# Minibinder design against a DUF928 domain

The site on this DUF928 domain-containing protein from Cyanophyceae posed a problem of mixed chemistry. Its strands displayed aromatic rings among small polar side chains, while the surrounding loops carried both acidic and basic groups. A binder had to cover the hydrophobic surface without leaving buried polar groups unpartnered.

Target sequence: MPTKNKFLLRYLQLGTALLITLSALSIWTMPSSAARVVFKPPGDRAPKTSAGGASRNDSTCGIASNKPPGENVTPLLPESDIGLTLAEHPTIFIYVPETSAKAVFFSIQDANSNNIYQDYLNLPQKAGIIRVKLPISSPGLKVDQKYKWSLAMICTPSLEPDSPFVSGWIHRVSFANTLNNTQNLTLDSVIKLAASGLWYDTIFTLAELRRAQPNNQILTTSWQDLLNSVGLNAIANEPVIN

Starting minibinder, 69 residues: MLKDLVKELGISEEEVEEIYERIKKKFGEELIKKKFDEEDLKKFEEKVEEKAEFYLLYRLFEKEKKEKK

Here is the predicted structure of the unmutated complex.
Amino acid sequence: MPTKNKFLLRYLQLGTALLITLSALSIWTMPSSAARVVFKPPGDRAPKTSAGGASRNDSTCGIASNKPPGENVTPLLPESDIGLTLAEHPTIFIYVPETSAKAVFFSIQDANSNNIYQDYLNLPQKAGIIRVKLPISSPGLKVDQKYKWSLAMICTPSLEPDSPFVSGWIHRVSFANTLNNTQNLTLDSVIKLAASGLWYDTIFTLAELRRAQPNNQILTTSWQDLLNSVGLNAIANEPVIN
Amino acid sequence: MLKDLVKELGISEEEVEEIYERIKKKFGEELIKKKFDEEDLKKFEEKVEEKAEFYLLYRLFEKEKKEKK
């Protein structure tokens, strides 16, 4: 056996080890990508009689044309127009552009159109994302039931048939007890909720985290990642304003 | 459900037709501005019915509010 072949093999092994160690160092220098908040859609679907929808821009409401992305009232929902929740009294998030409207009319019905909750809500006087909570004083949502929420802009003395309008669905579910720890106000809880397809719980928990830690850039990036993951890039930088 | 709301509100067929026409005009203008297919037309009809029901529920809310005063 030629001794030169052993030396060449030895040098090749050293070169291979160096490349492996450099690759390992590169892995160590690229942190945090594994911690992204990405929503995993469940297989659930809205009832056949509903497709949640946003109205187009309407000059009656004084909606400004100078903001191309997010110019319309936009529900913060996955493309399926339905979200899951564990909550008896969930919070719904809606983007409202700059508008002359001072109020909205908000409602929730069960799948048979029986009324659960309806009322006027005041709008802040600026564009942004609003939160609408089903009040504790109202009947709570039942497990394994679907509910339709609706919101219309009040741009005239009273609501009109053609007022700007958005809607969406809520499905209250009960999951295994292992998800009960997702009530903690932590980014790990948000990641678990998102992976479990619990849209309303995910977005609510992350919004509360951001409120508690307004200067935490990781949470701001997580918010943008969440909204981007469901095709809401146009409003991912809009603030929650209420 | 919509027939029940119309009956409870006591509104005329002419007013119901006007409500539908206003809603259809709004969504029809949006539909025409983009290319659309048969699925879009089915969704259009469903959205018109959804919005009409929502509006009539609002009218009932306002009627009941006035009757409590």
């Amino acid at each position: 056996m030629p001794t030169k072949n052993k030396f060449l093999l030895r040098y090749l092994q050293l070169g291979t080890a160096l490349l492996i160690t450099l690759s390992a160092l590169s892995i160590w220098t690229m942190p945090s990508s594994a911690a992204r908040v990405v929503f995993k859609p469940p297989g659930d679907r809205a009832p056949k009689t509903s497709a949640g929808g946003a109205s187009r821009n309407d000059s009656t409401c004084g909606i400004a044309s100078n903001k191309p992305p997010g110019e319309n009232v936009t529900p913060l929902l996955p493309e399926s127009d339905i979200g899951l929740t564990l909550a008896e009294h969930p919070t719904i998030f809606i983007y409202v552009p700059e508008t002359s409207a001072k109020a909205v009319f908000f409602s929730i019905q069960d799948a048979n159109s029986n009324n659960i909750y309806q009322d006027y809500l005041n709008l802040p006087q600026k564009a942004g994302i609003i939160r609408v909570k089903l009040p504790i004083s109202s009947p709570g949502l039942k497990v394994d039931q679907k509910y339709k929420w609706s919101l219309a802009m009040i741009c005239t003395p009273s609501l009109e048939p053609d007022s700007p309008f958005v809607s969406g669905w809520i499905h209250r579910v009960s999951f295994a007890n292992t998800l009960n720890n997702t009530q903690n106000l932590t980014l790990d809880s948000v990641i678990k909720l998102a992976a479990s397809g619990l849209w309303y719980d995910t977005i609510f928990t992350l919004a509360e985290l951001r409120r508690a830690q307004p200067n935490n850039q990781i949470l701001t990036t997580s918010w943008q990642d969440l909204l981007n993951s469901v095709g809401l890039n146009a409003i991912a930088n809009e603030p929650v304003i209420n | 459900m919509l027939k029940d709301l119309v009956k409870e509100l006591g509104i005329s067929e002419e007013e119901v037709e006007e409500i539908y026409e206003r809603i259809k005009k709004k969504f029809g203008e949006e539909l025409i501005k983009k290319k659309f297919d048969e699925e879009d037309l089915k969704k259009f009809e469903e959205k018109v019915e959804e919005k009409a029901e929502f509006y009539l529920l609002y009218r009932l809310f306002e009627k009941e509010k006035k009757e409590k005063k």

Every structure and every effect on binding described here was predicted by computation, not measured. Each variant carried binder mutations made on the best design so far and was compared with that design.

## Helix 3 and the strand face

The first variant combined Glu53→Gln and Phe54→Tyr. Binder Glu53 had hydrogen-bonded to target Ser113 and formed a salt bridge with Lys148, while Phe54 lay against target Phe105, Ser150, Ala152, Leu159 and Phe165. The variant ranked worse. Gln53 kept the hydrogen bond but lost the salt bridge, and Tyr54 bonded to the backbone of target Phe105 and Ala152. The missing charge pair was a plausible cost, though it was not tested alone.

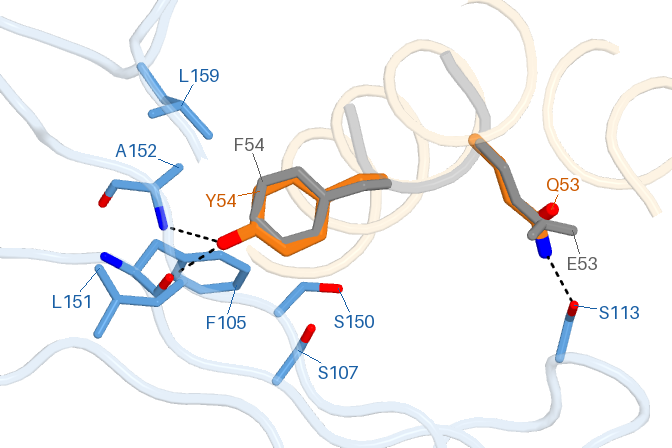
Phe54→Tyr and Glu53→Gln near target Phe105, Ser113 and Ala152, with old side chains gray, new ones orange and target residues blue. The close-ups each come from a single predicted structure, whose polar contacts are dashed; the description keeps to bonds found in a majority of the models.

Phe61→Tyr and Glu62→Asp changed a ring resting on target Phe105, Gln118 and Tyr120, and an acid bonded to that tyrosine. The ranking hardly moved. Tyr61 added a hydrogen bond to target Asp119 and Asp62 kept its own, but binder Tyr58 lost its bond to target Tyr120, perhaps offsetting the gain.

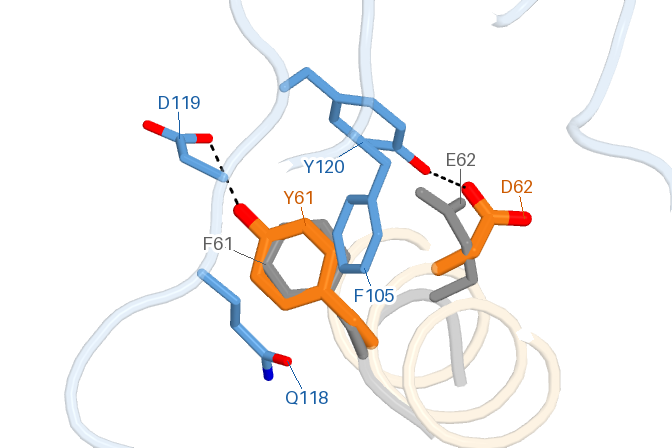
Phe61→Tyr and Glu62→Asp beside target Phe105, Gln118, Asp119 and Tyr120.

Arg22→Pro and Phe54→Arg replaced helix 2's salt-bridge partner for target Glu160 and Asp162, and the ring between target Phe105 and Phe165. This variant was far inferior by the score, and it could not be placed reliably on the target. Proline may have disrupted the helix, and arginine probably suited the hydrophobic patch poorly.

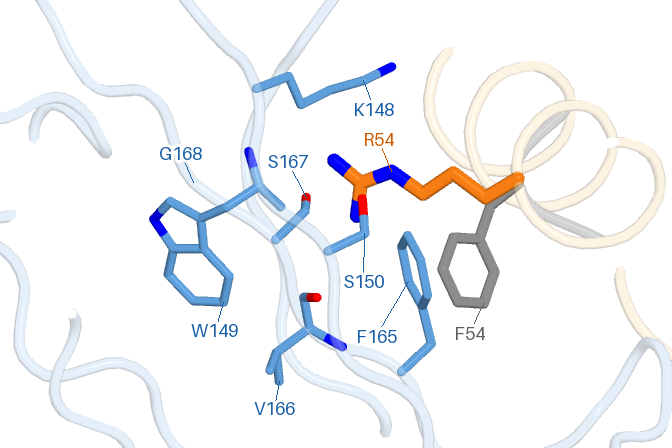
Phe54→Arg, overlaid on the earlier design's pose, near target Lys148, Ser150 and Phe165.

Phe54→Leu altered the same ring, while Leu57→Glu replaced a leucine lying against target Gln109. The pair outperformed the starting design in silico and was carried forward. Leu54 still touched target Phe105, Ser150 and Phe165, and Glu57 hydrogen-bonded to target Ser107 and Gln109. Matching those polar groups may have outweighed the reduced packing.

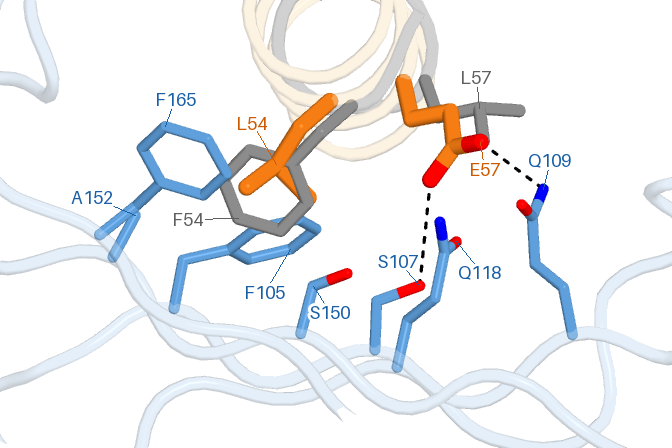
Phe54→Leu and Leu57→Glu among target Phe105, Ser107, Gln109 and Phe165.

Next came Asp40→Asn, Lys51→Gln and Leu54→Phe. Binder Asp40 had no lasting contact, Lys51 bonded to the backbone of target Pro161 and Ser163, and Leu54 sat between the target's phenylalanines. The variant ranked better, and all three mutations were kept. Asn40 stayed clear of the target, Gln51 preserved the backbone bonds, and Phe54 extended the packing to target Leu151, Ala152 and Leu159. Fuller coverage probably helped, although its share could not be separated.

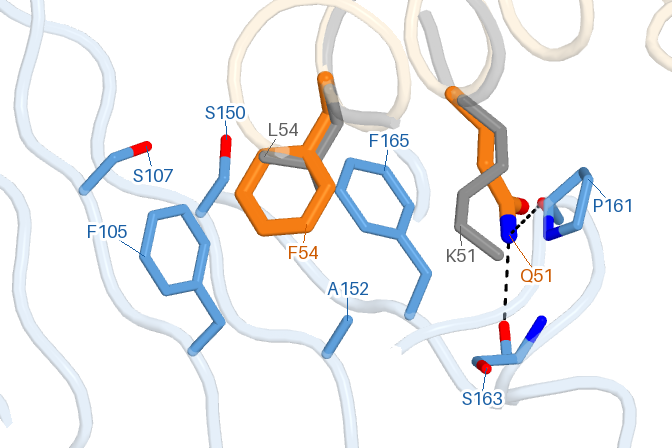
Leu54→Phe and Lys51→Gln with target Phe105, Ala152, Pro161, Ser163 and Phe165.

## Helix 2 and the polar rim

Phe27→Tyr and Lys69→Gln changed two residues without persistent target contacts. The result was superior by the score and became the best design so far. Tyr27 only grazed target Ala51 and Phe165, Gln69 remained free, and binder Lys43 settled against target Thr49. These small changes did not clearly explain the gain.

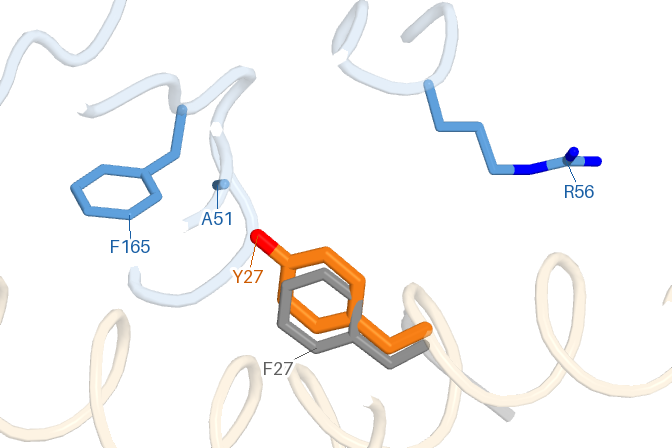
Phe27→Tyr near target Ala51, Arg56 and Phe165.

Ile23→Met, Glu46→Asp and Glu57→Val were tried together. Binder Ile23 had touched target Pro161, while Glu46 and Glu57 by then hydrogen-bonded to target Thr49 and Asn115, respectively. The variant underperformed in silico. Met23 additionally reached target Asp162, but Asp46 merely rested on Thr49, and Val57 only brushed its neighbours. The combined loss of hydrogen bonds may have been responsible.

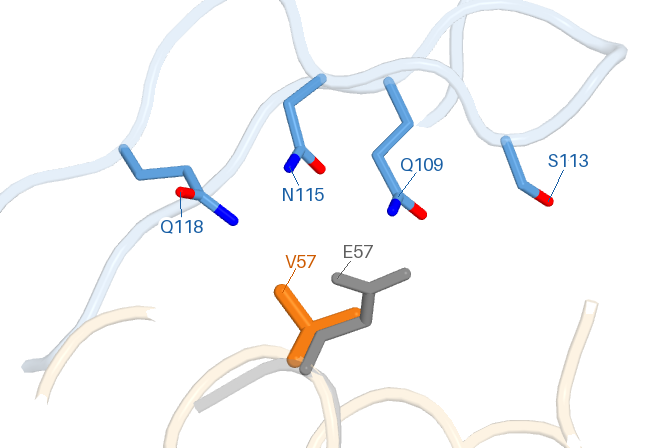
Glu57→Val beside target Gln109, Asn115 and Gln118.

Glu18→Lys altered a position outside the interface, and Lys26→Val replaced a side chain that touched target Asp162 and bonded to the Ser163 backbone. The variant was level by the score. Val26 lay against target Arg56 and Asp162, suggesting that the lysine's hydrogen bond was dispensable.

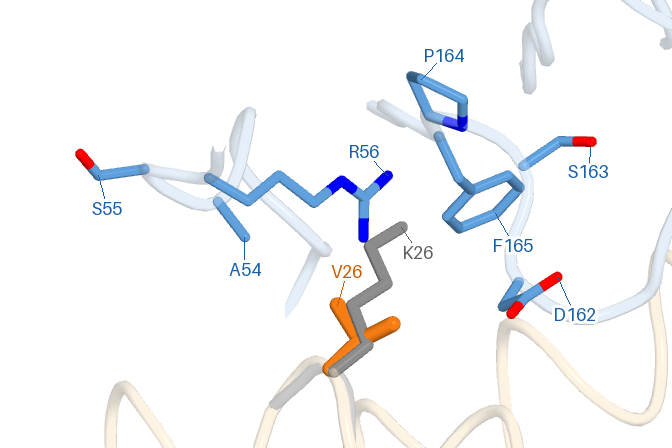
Lys26→Val near target Arg56, Asp162 and Ser163.

## The aromatic patch and its neighbours

Arg22→Lys and Phe54→Lys revisited the arginine paired with target Glu160 and Asp162 and the ring spanning target Phe105 and Phe165. This combination ranked far worse. Lys22 kept only the Glu160 salt bridge. Lys54 bonded to target Gln109 but gave up Phe105, Leu151, Ala152 and Leu159. A charge in that hydrophobic patch was the likeliest problem, though both mutations could have contributed.

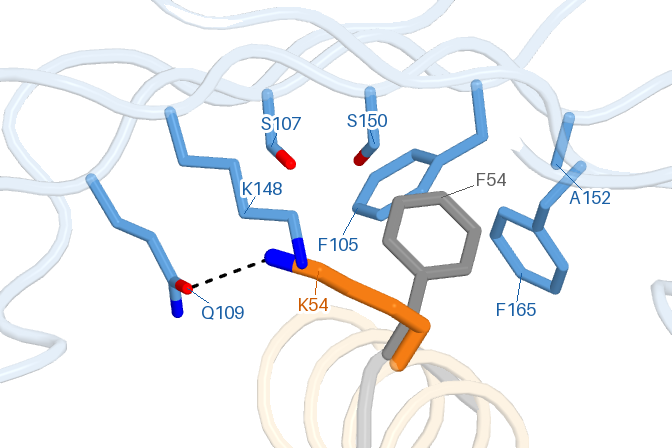
Phe54→Lys among target Phe105, Gln109, Ser150 and Phe165.

Another variant carried Glu30→His, Phe61→Ile and Lys65→Leu. Binder Phe61 had covered target Phe105, Gln118 and Tyr120, whereas Glu30 only skimmed target Ala54 and Arg56, and Lys65 skimmed Tyr120. It was inferior by the score. His30 leaned on target Arg56, but neither Ile61 nor Leu65 held contact with Tyr120, and binder Glu46 lost its bonds to target Thr49. Isoleucine was perhaps too compact to replace the ring.

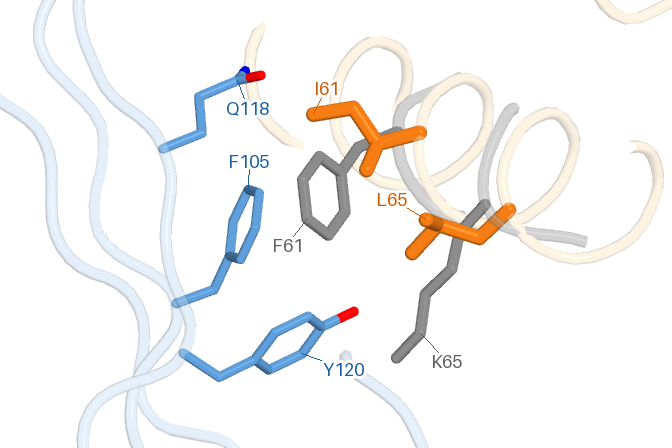
Phe61→Ile and Lys65→Leu facing target Phe105, Gln118 and Tyr120.

Lys43→Asn and Phe54→Tyr changed a contact with target Thr49 and the central ring on the strands. The ranking was essentially unchanged. Tyr54 retained the packing and added bonds to the backbone of target Phe105 and Ala152. Asn43 scarcely reached target Lys48, and binder Glu46 let go of target Thr49, so gains and losses may have cancelled.

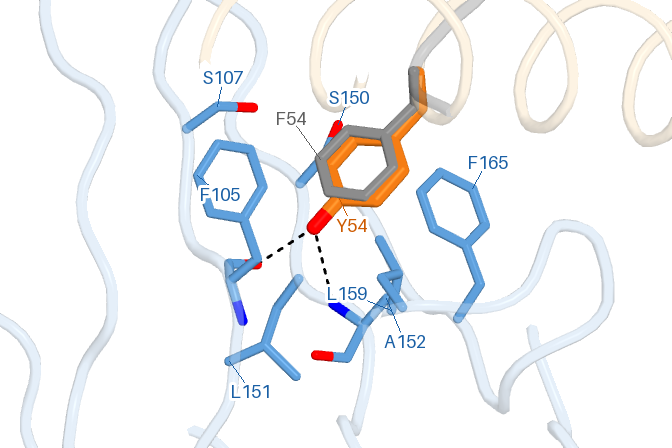
Phe54→Tyr surrounded by target Phe105, Ala152, Leu159 and Phe165.

Ile23→Val shortened a residue on target Pro161. The accompanying Tyr58→Trp enlarged a ring that touched target Phe105 and hydrogen-bonded to Tyr120 and the Leu159 backbone. The variant performed comparably in silico. Val23 kept its contact, while Trp58 lost the backbone bond but covered target Phe105, Ser158 and Leu159 and still bonded to Tyr120. Another hydrogen-bonding aromatic apparently sufficed.

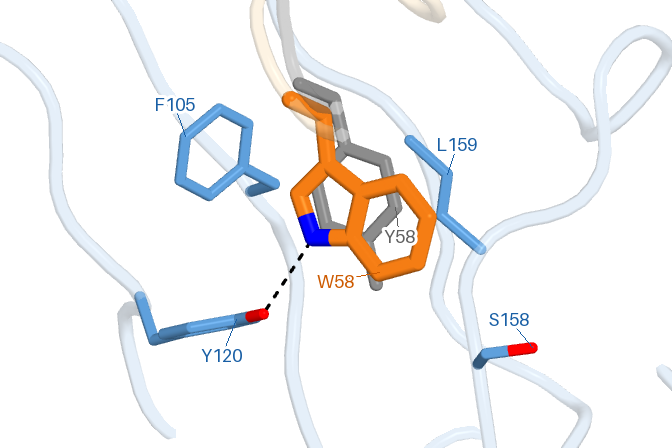
Tyr58→Trp with target Phe105, Tyr120, Ser158 and Leu159.

Gln51→Leu and Phe54→His replaced the amide bonded to the backbone of target Pro161 and Ser163, along with the central ring. The pair ranked worse. Leu51 touched target Phe165 but could not make those bonds, and His54 reached only target Phe105, Ser150 and Phe165. Either the lost bonds or the smaller, more polar ring could have explained the decline.

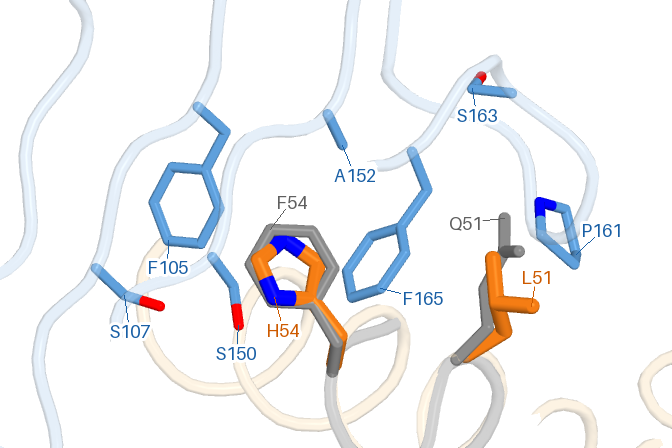
Phe54→His and Gln51→Leu near target Phe105, Pro161, Ser163 and Phe165.

Asp4→Glu, away from the interface, accompanied Phe61→Tyr at the ring on target Phe105, Gln118 and Tyr120. The two designs were about equal by the score. Glu4 made no lasting contact and Tyr61 kept the same neighbours, so its hydroxyl seemed to add little.

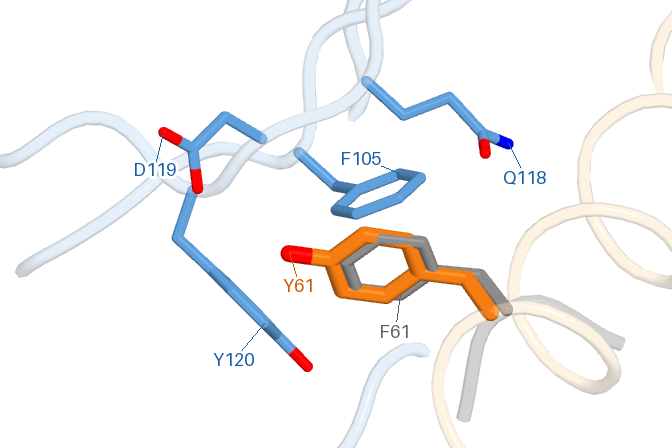
Phe61→Tyr against target Phe105, Gln118 and Tyr120.

## Where the strands meet the loops

Glu50→Asp and Glu57→Ile changed two acids. Binder Glu50 had paired with target Lys148, touched Phe165 and bonded to Ser167 and the Ala51 backbone, while Glu57 bonded to target Asn115. The variant ranked about the same. Asp50 preserved its network, and Ile57 traded the hydrogen bond for packing against target Gln109, which may have compensated.

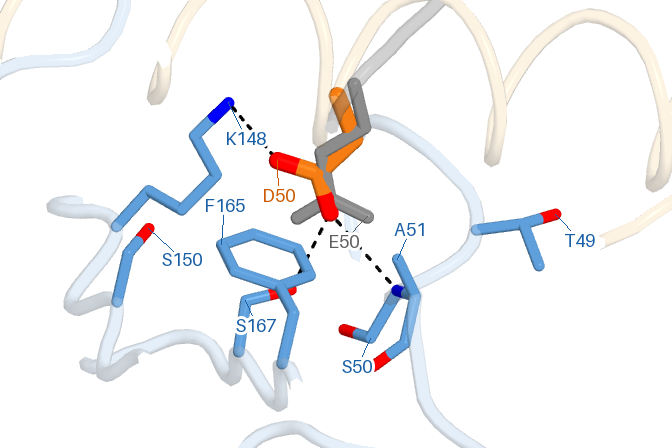
Glu50→Asp among target Ala51, Lys148, Phe165 and Ser167.

Phe54→Tyr and Tyr55→Asn altered the central ring and its neighbour, which lay along target Leu159, Glu160 and Pro161. This variant underperformed heavily in silico. Asn55 bonded to the Glu160 backbone but rested only on Pro161, and Tyr54 lost target Leu151 and Leu159. Because Tyr54 had been tolerated alongside Asn43, removal of the Tyr55 ring was the likelier cause.

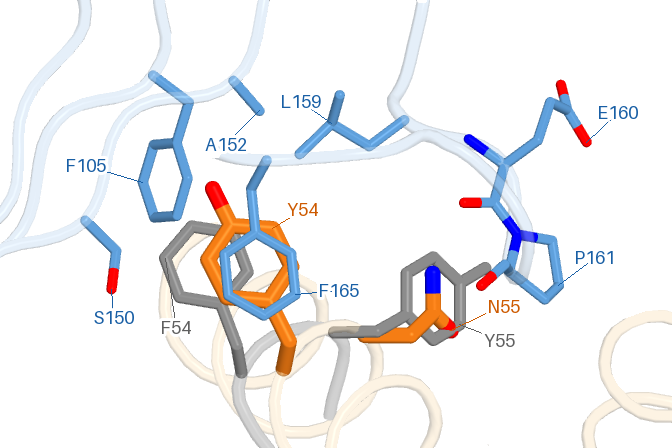
Phe54→Tyr and Tyr55→Asn beside target Phe105, Leu159, Glu160 and Pro161.

Glu50→Asp and Phe54→Tyr combined changes to the partner of target Lys148 and the ring between target Phe105 and Phe165. The ranking held steady. Asp50 kept the salt bridge and Tyr54 again bonded to the target backbone, while binder Tyr58 lost its bond to target Tyr120. The added hydrogen bonds apparently brought no net advantage.

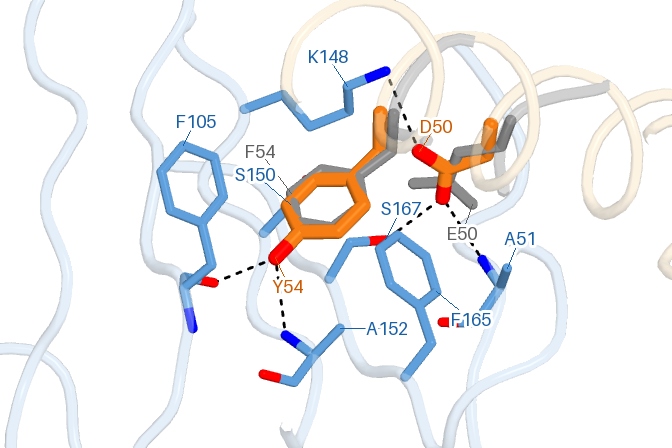
Phe54→Tyr and Glu50→Asp with target Phe105, Lys148, Ala152 and Ser167.

## The whole interface

The best design overall came from the Phe27→Tyr and Lys69→Gln variant, which also inherited Asp40→Asn, Lys51→Gln and Leu57→Glu. It ranked far better than the start, and its interface was predicted with confidence.

Final sequence: MLKDLVKELGISEEEVEEIYERIKKKYGEELIKKKFDEENLKKFEEKVEEQAEFYLEYRLFEKEKKEKQ

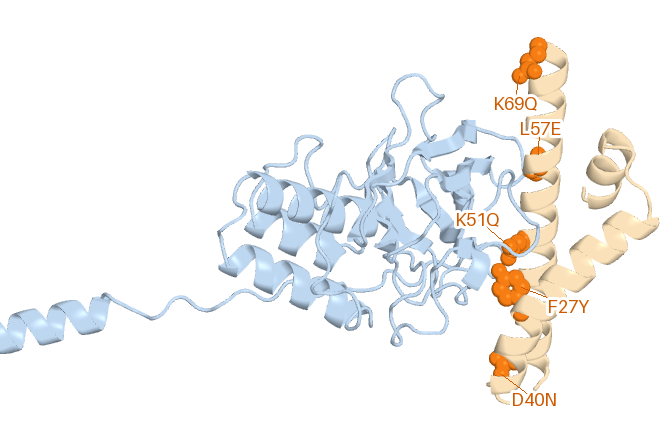
The final complex, with the target pale blue, the binder pale orange and side chains that differ from the start as orange spheres.

The predictions favored an aromatic face on binder helix 3. Position 54 suited phenylalanine between target Phe105 and Phe165, with tyrosine sometimes matching it and leucine workable. Tyr55 covered the target loop around Pro161, position 58 accepted tyrosine or tryptophan, and position 61 accepted phenylalanine or tyrosine beside target Tyr120.

Around that face, they favored polar partners: binder Glu46 for target Thr49, an acid at 50 for target Lys148, Gln51 for the loop backbone, and Arg22 for target Glu160 and Asp162. Glutamate suited binder position 57, although a variant with isoleucine ranked similarly.

The predictions argued most strongly against a positive charge at binder position 54 and against losing the ring at 55, with the caveat that both were seen only alongside other mutations. Extra hydrogen bonds did not rescue variants that gave up that aromatic packing.